# Mutating a minibinder against a bacterial DUF1330 domain-containing protein

The target is a bacterial DUF1330 domain-containing protein.

Target sequence: MNGIELDPKRVLVAESQVPSGKPVTMINLVQFNDHAQYGDTFEKPCSGMEAYLQRYAPIFNEVAALEQIEGIEIVYLGNVASTILGTIDPIWDAVALVRYPTFKAFRKIIESPLYRERAEKHRKAALKAWEFIATYQP

Starting binder sequence: SKLLEEFQEELLKALKKADPKLYKEFMKEYKKQVKELKENADPNISEEELQKKADTIFFMLVFKFQFKNKEFGKEVVRLSKKYEKKSEEAARQ

Here is the predicted structure of the unmutated complex.
Amino acid sequence: MNGIELDPKRVLVAESQVPSGKPVTMINLVQFNDHAQYGDTFEKPCSGMEAYLQRYAPIFNEVAALEQIEGIEIVYLGNVASTILGTIDPIWDAVALVRYPTFKAFRKIIESPLYRERAEKHRKAALKAWEFIATYQP
Amino acid sequence: SKLLEEFQEELLKALKKADPKLYKEFMKEYKKQVKELKENADPNISEEELQKKADTIFFMLVFKFQFKNKEFGKEVVRLSKKYEKKSEEAARQ
Repeated sequence: MNGIELDPKRVLVAESQVPSGKPVTMINLVQFNDHAQYGDTFEKPCSGMEAYLQRYAPIFNEVAALEQIEGIEIVYLGNVASTILGTIDPIWDAVALVRYPTFKAFRKIIESPLYRERAEKHRKAALKAWEFIATYQP
Repeated sequence: SKLLEEFQEELLKALKKADPKLYKEFMKEYKKQVKELKENADPNISEEELQKKADTIFFMLVFKFQFKNKEFGKEVVRLSKKYEKKSEEAARQ
């Protein structure tokens, strides 16, 4: 399974492993493509980073608003300076810690038709690699 | 580019209008990070490359701040669509 697609079965498993009704913090490790990989679409060429920050992120916000999800917080957002210990591949570019009010709130966003039709393509085009980990505070 | 500068200016204007206190926080953080970028940059970095890195910082902060105020968040969506359309029009020429 390539690391940029969300497997619905793995998402459901992850939901069963976090406390219901409590906040979850998603760890995002990302590596951007140098050039956004849209394939044979009509999308204007741009860098992977531009696709993520200027195209995906605003549409993600629009989906959250449409689904009436409040309380999303970017807890941490940073550039990776160095990977001191870890694998040689991927070489991570950025880290985002995004807290959702519940895991269900996250699911409502990614299962939205608007997310699938308009947001997902930009995330897939932007990212060469993605590690996506659900966490919670006991 | 000129279009990107206009987009950034409109985003800042929208933030300042929606939440002047949050605007001040954004600008303080942006200026701090750009200063650190310049202090830590490779001495041989081109001005163009340095500007691209500063633009990345700007849009990372926009991504973070769009969730801090609903009016600003709506403006981010609106302005992103506006400037996407302007960018498509420029590409046709």

All structures and binding effects described here come from computation, and none has been measured.

## Step 1: Met60Ser

Met60Ser, in the binder's third helix, leaves predicted binding essentially unchanged. The methionine lies against target Leu53, Leu77 and Gly78, while the short, polar serine only grazes the two leucines. Elsewhere, binder Lys81 settles against target Glu62, and binder Glu84 leaves the vicinity of target Glu43 for a salt bridge with target Arg118. Either the methionine contributes little or these shifts offset its loss. The starting sequence remains the working design.

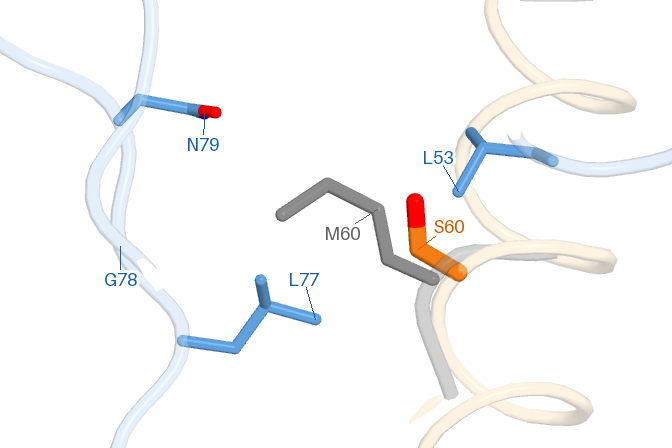
Met60Ser with target Leu53, Leu77, Gly78 and Asn79, showing the old side chain in gray, the new one in orange and the target's residues in blue. Each close-up shows one of several predicted models, with close polar atoms joined by dashes; the text goes by what most predictions agree on, which may be fewer bonds.

## Step 2: Glu84Asp

The calculation neither favors nor disfavors Glu84Asp, in the fourth helix. The glutamate sits near target Glu43, a potentially repulsive pairing of negative charges. Aspartate keeps the charge on a shorter side chain and makes no lasting contact with the target. Simply withdrawing from Glu43 appears to be worth little, and Glu84 stays for now.

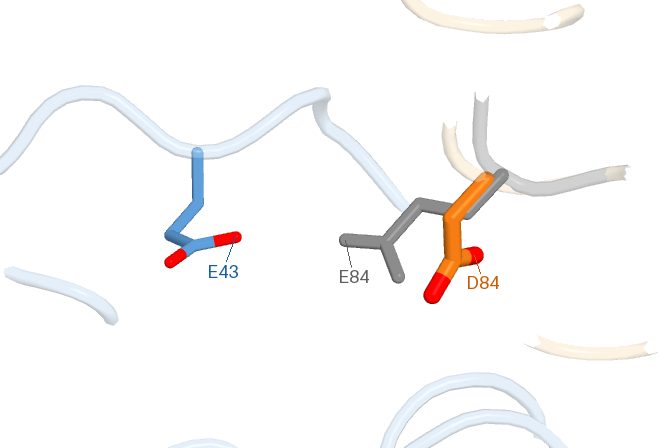
Glu84Asp on the binder, shown with target Glu43.

## Step 3: Met60Ala

With Met60Ala, predicted binding is again about the same. Like serine, alanine gives up the methionine's packing and only brushes target Leu53 and Leu77. This time no other contacts shift, which suggests that the long side chain is dispensable even though it lies in the interface. The working design keeps Met60.

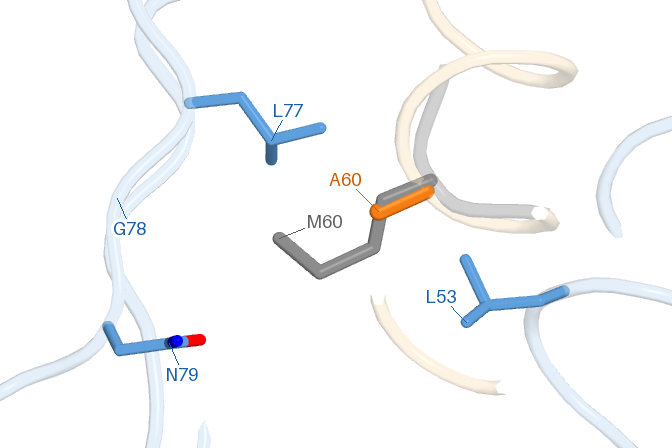
Met60Ala beside target Leu53, Leu77, Gly78 and Asn79.

## Step 4: Phe67Leu

Phe67Leu, in the third helix, makes no appreciable difference to predicted binding. The phenylalanine ring spans Phe60 and Asn61 on a target helix and Ile72 and Ile74 on a target strand. Leucine reaches only the isoleucines, and binder Met60 also loses touch with target Gly78. Hydrophobic contact with the strand may be all this position needs to supply. Phe67 is retained.

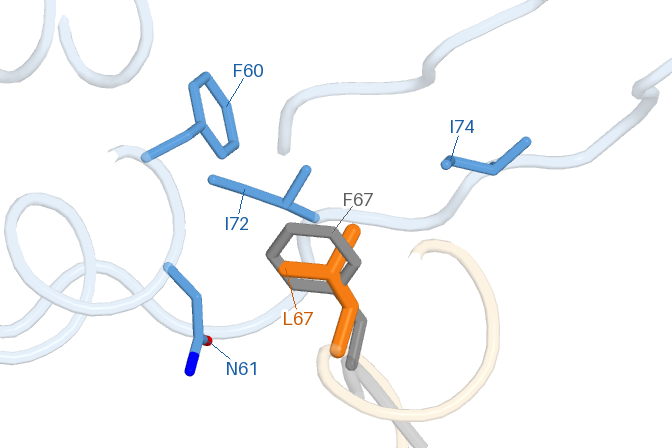
Phe67Leu with target Phe60, Asn61, Ile72 and Ile74.

## Step 5: Phe7Lys

The Phe7Lys variant, altered in the first helix, is predicted to bind much more tightly. The phenylalanine has no persistent contact with the target, whereas lysine forms a hydrogen bond to target Gln54. Its long, flexible side chain ends in a hydrogen-bond donor, well suited to a glutamine amide.

Binder Lys70 stops packing against target Glu70, though their salt bridge survives. The new bond, which brings the first helix into the interface, is the likeliest source of the gain. Lys7 enters the working design.

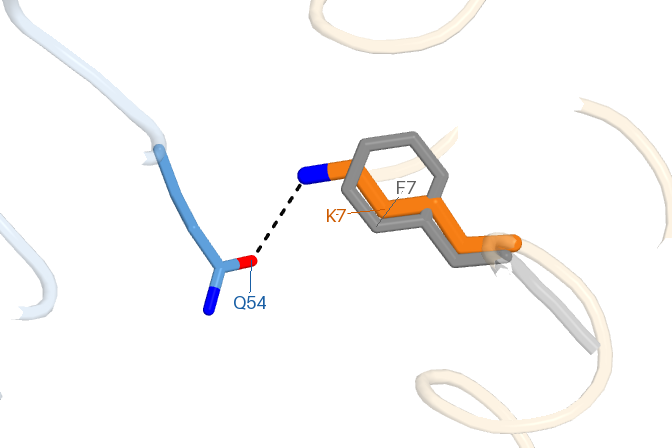
Phe7Lys on the binder, shown with target Gln54.

## Step 6: Lys70Leu

Predicted binding is reduced by Lys70Leu, at the start of the fourth helix. The lysine forms a salt bridge with Glu70 in a target loop. Leucine has no charge to offer that carboxylate and finds no stable contact in its place. The lost ion pair probably accounts for the decline, and the working design keeps Lys70.

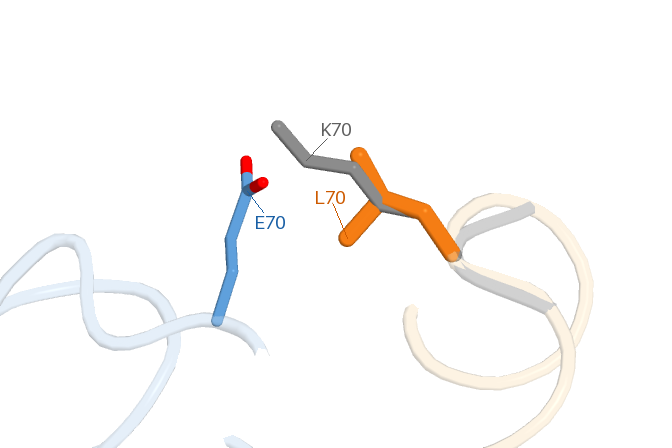
Lys70Leu on the binder, shown with target Glu70.

## Step 7: Gln66Ile

Gln66Ile, in the third helix, is disfavored by the calculation. The glutamine hydrogen-bonds to the backbone of target Ala57 and to target Asn61, against which it also packs. Isoleucine preserves the packing, but its hydrocarbon side chain can make neither bond. New contacts from binder Met60 to target Asn79 and from binder Lys70 to target Glu70 do not make up the difference. The site appears to reward hydrogen bonding, and Gln66 stays.

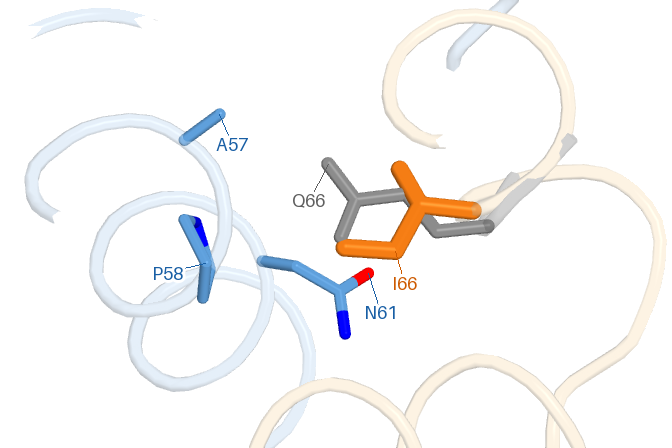
Gln66Ile with target Ala57, Pro58 and Asn61.

## Step 8: Glu84Leu

Glu84Leu improves predicted binding. It removes the negative charge near target Glu43 and leaves a leucine in light contact with target Arg55. Farther along the fourth helix, binder Ser87 gains packing against target Lys44, although binder Glu88 now approaches Glu43.

Relief of repulsion is an incomplete explanation, since aspartate also escaped Glu43 without benefit, albeit before Lys7 was present. Removing the charge altogether may matter, as may leucine's strong tendency to form helices, but the contacts do not settle the question. Leu84 joins Lys7 in the working design.

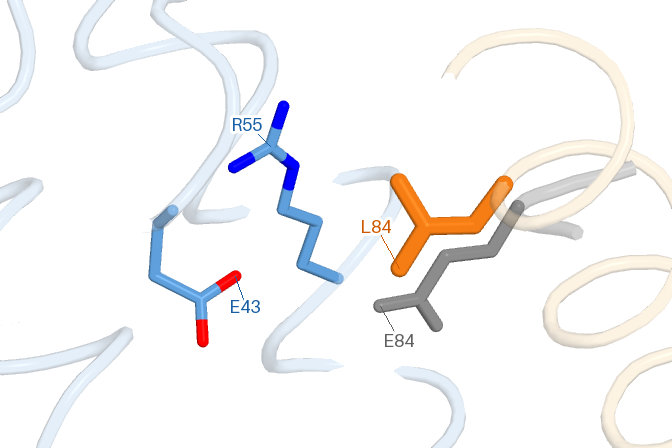
Glu84Leu with target Glu43 and Arg55.

## Step 9: Phe59Thr

Phe59Thr, in the third helix, is expected to give a far weaker binder. The phenylalanine rests on target Leu53 and Gln54, the latter also being the partner of binder Lys7. With threonine, the calculation cannot place the binder reliably, so no new contacts can be described. A small, polar, β-branched side chain is presumably a poor substitute for the broad face of the ring. Phe59 is kept.

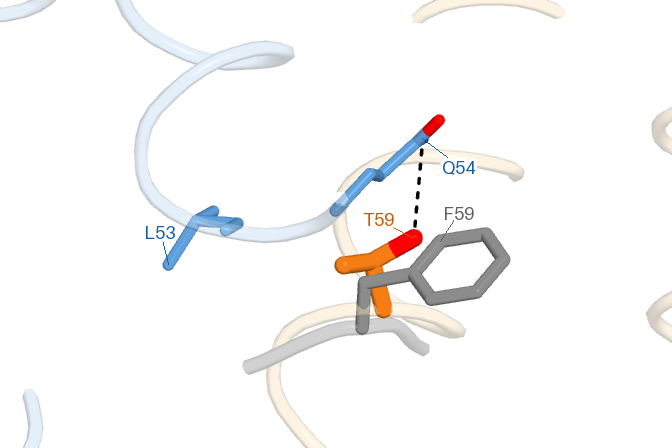
Phe59Thr with target Leu53 and Gln54.

## Step 10: Lys81Met

Predicted binding is weaker with Lys81Met, in the fourth helix. The lysine forms a salt bridge with target Glu62 while lying near the like charge of target Arg118. Methionine removes both interactions and packs against target Ile59 instead. The salt bridge seems to be worth more than the new hydrophobic contact and the relief of repulsion together. The working design retains Lys81.

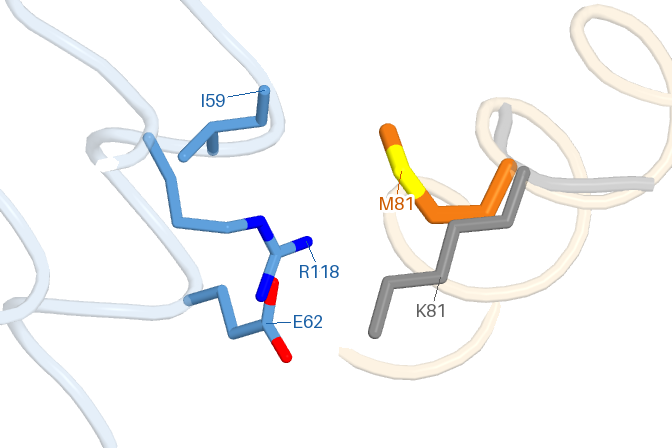
Lys81Met with target Ile59, Glu62 and Arg118.

## Step 11: Lys64Ala

The calculation disfavors Lys64Ala, in the third helix. Both lysine and alanine pack against target Ile74, and the variant adds a contact between binder Met60 and target Asn79. The contacts therefore offer no clear reason for the decline. The lysine's charge or length may contribute in a less direct way, and it stays in place.

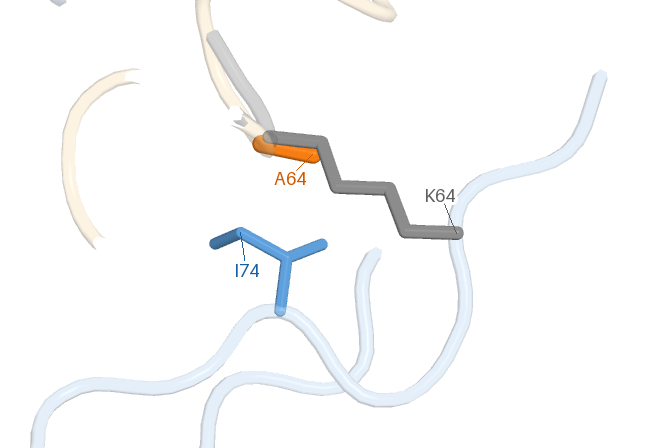
Lys64Ala on the binder, shown with target Ile74.

## Step 12: Phe63Met

Phe63Met, in the third helix, is expected to make a stronger binder. The phenylalanine touches target Ala57 and Ile74. Methionine keeps these contacts and extends to target Leu53 and Leu77, while binder Met60 loses its contact with target Gly78.

A flexible, unbranched side chain can plausibly follow the hydrophobic surface between the target's helix and strand more closely than a rigid ring can. Met63 is carried forward with Lys7 and Leu84.

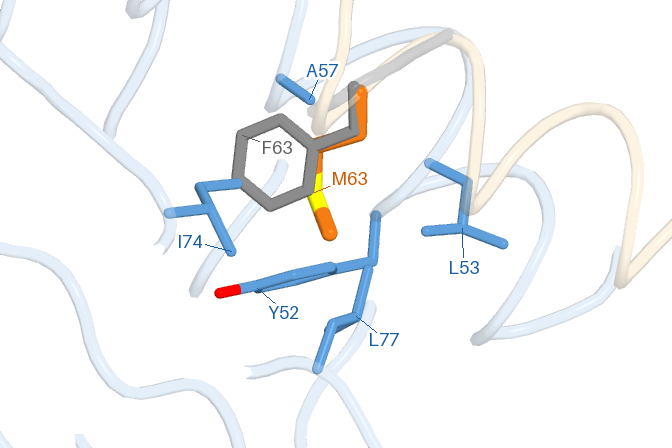
Phe63Met with target Tyr52, Leu53, Ala57, Ile74 and Leu77.

## Step 13: Phe59Met

Phe59Met sharply reduces predicted binding. Methionine still packs against target Leu53 and Gln54, as phenylalanine does, but the neighboring binder Met63 loses its contact with Leu53. That change alone seems small for so large an effect. Taken with the threonine result, it suggests that the flat ring provides a particular fit and may help position its neighbor. Phe59 remains in the working design.

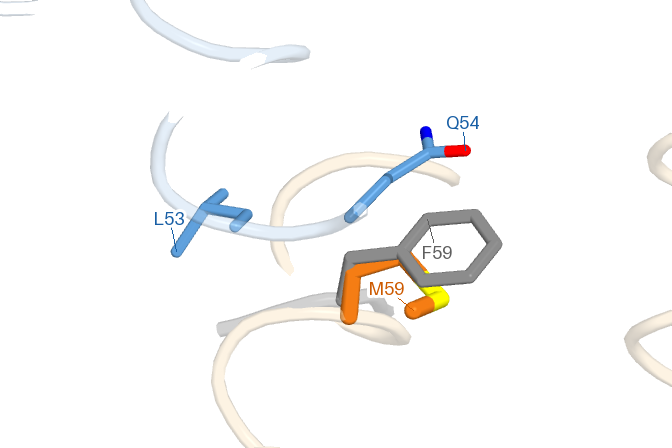
Phe59Met with target Leu53 and Gln54.

## Step 14: Gln66Arg

The Gln66Arg variant is predicted to bind much more weakly. In the working design, the glutamine hydrogen-bonds to the backbone of target Ala57 and packs against target Asn61. Arginine yields no dependable model of the complex. It can donate hydrogen bonds, but it is longer and positively charged. Together with the isoleucine result, this points to a site that needs a neutral polar group at about glutamine's reach. Gln66 is kept.

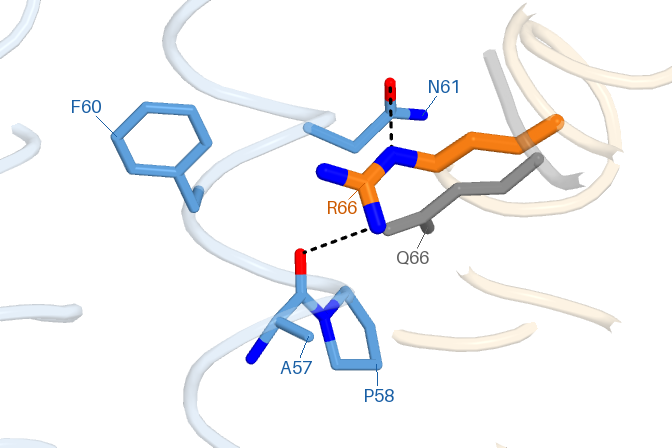
Gln66Arg with target Ala57, Pro58, Phe60 and Asn61.

## Step 15: Phe59Trp

Predicted binding is far weaker with Phe59Trp. Tryptophan packs against the same target residues as phenylalanine, Leu53 and Gln54, and the only contact lost is a distant one between binder Glu88 and target Lys44. These contacts do not explain the size of the drop. Since threonine, methionine and a larger aromatic ring all fare badly, the site probably selects for phenylalanine's size and shape. The working design is left as it is.

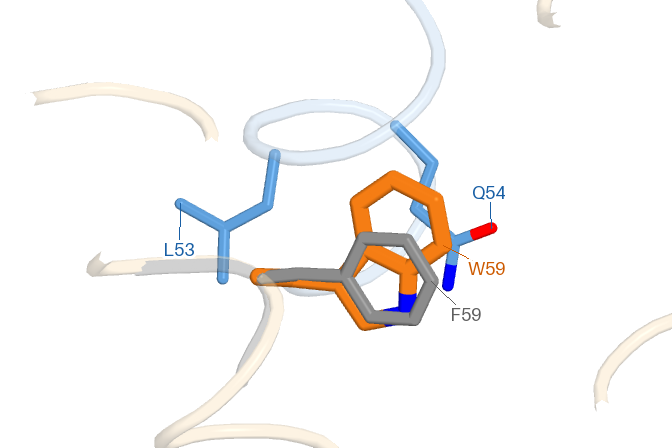
Phe59Trp with target Leu53 and Gln54.

## Step 16: Lys64Gln

Lys64Gln lowers predicted binding. In the current working design the lysine only skims target Ile74, and glutamine packs against it more fully, so added contact brings no advantage here. Both alanine and glutamine remove a positive charge, which may be their shared drawback, although no salt bridge to the target is seen. Lys64 stays.

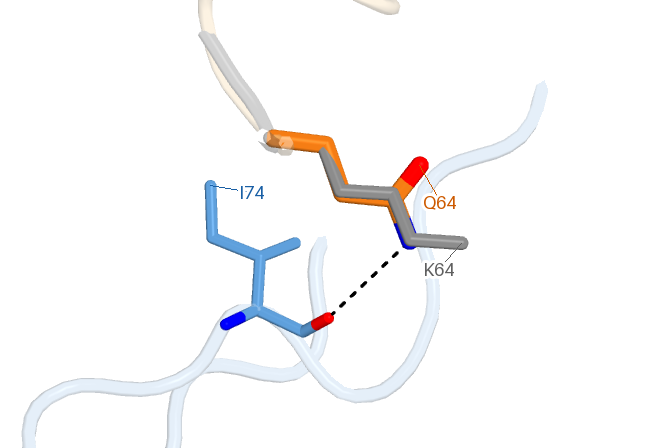
Lys64Gln on the binder, shown with target Ile74.

## The final design

The best design overall carries Phe7Lys, Phe63Met and Glu84Leu. It is predicted to bind much more tightly than the starting sequence, and its interface is modelled with confidence.

Final binder sequence: SKLLEEKQEELLKALKKADPKLYKEFMKEYKKQVKELKENADPNISEEELQKKADTIFFMLVMKFQFKNKEFGKEVVRLSKKYLKKSEEAARQ

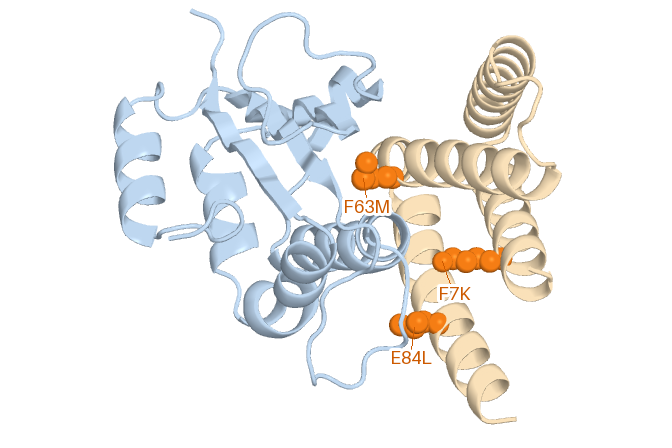
The final complex, with the target in pale blue, the binder in pale orange and the side chains that differ from the start as orange spheres.

## What the predictions favor against this target

The predictions favor closely fitted nonpolar side chains on the binder's third helix. Position 59 calls for phenylalanine against target Leu53 and Gln54, while position 63 does better with a flexible methionine reaching target Leu53, Ala57, Ile74 and Leu77. Other positions were more forgiving in the starting design: binder position 67 accepts leucine against target Ile72 and Ile74, and binder position 60 tolerates alanine or serine.

Around this core, the calculation favors specific polar pairings. Binder Lys7 hydrogen-bonds to target Gln54, and binder Gln66 to the backbone of target Ala57. Binder Lys70 and Lys81 form salt bridges with target Glu70 and Glu62, respectively. Lysine is also preferred at binder position 64, and leucine over glutamate at position 84, for less certain reasons.

The mutations to avoid, by these predictions, are those that alter the size or shape of binder Phe59, replace Gln66 with a nonpolar or a long charged side chain, or remove the positive charge at binder positions 64, 70 or 81.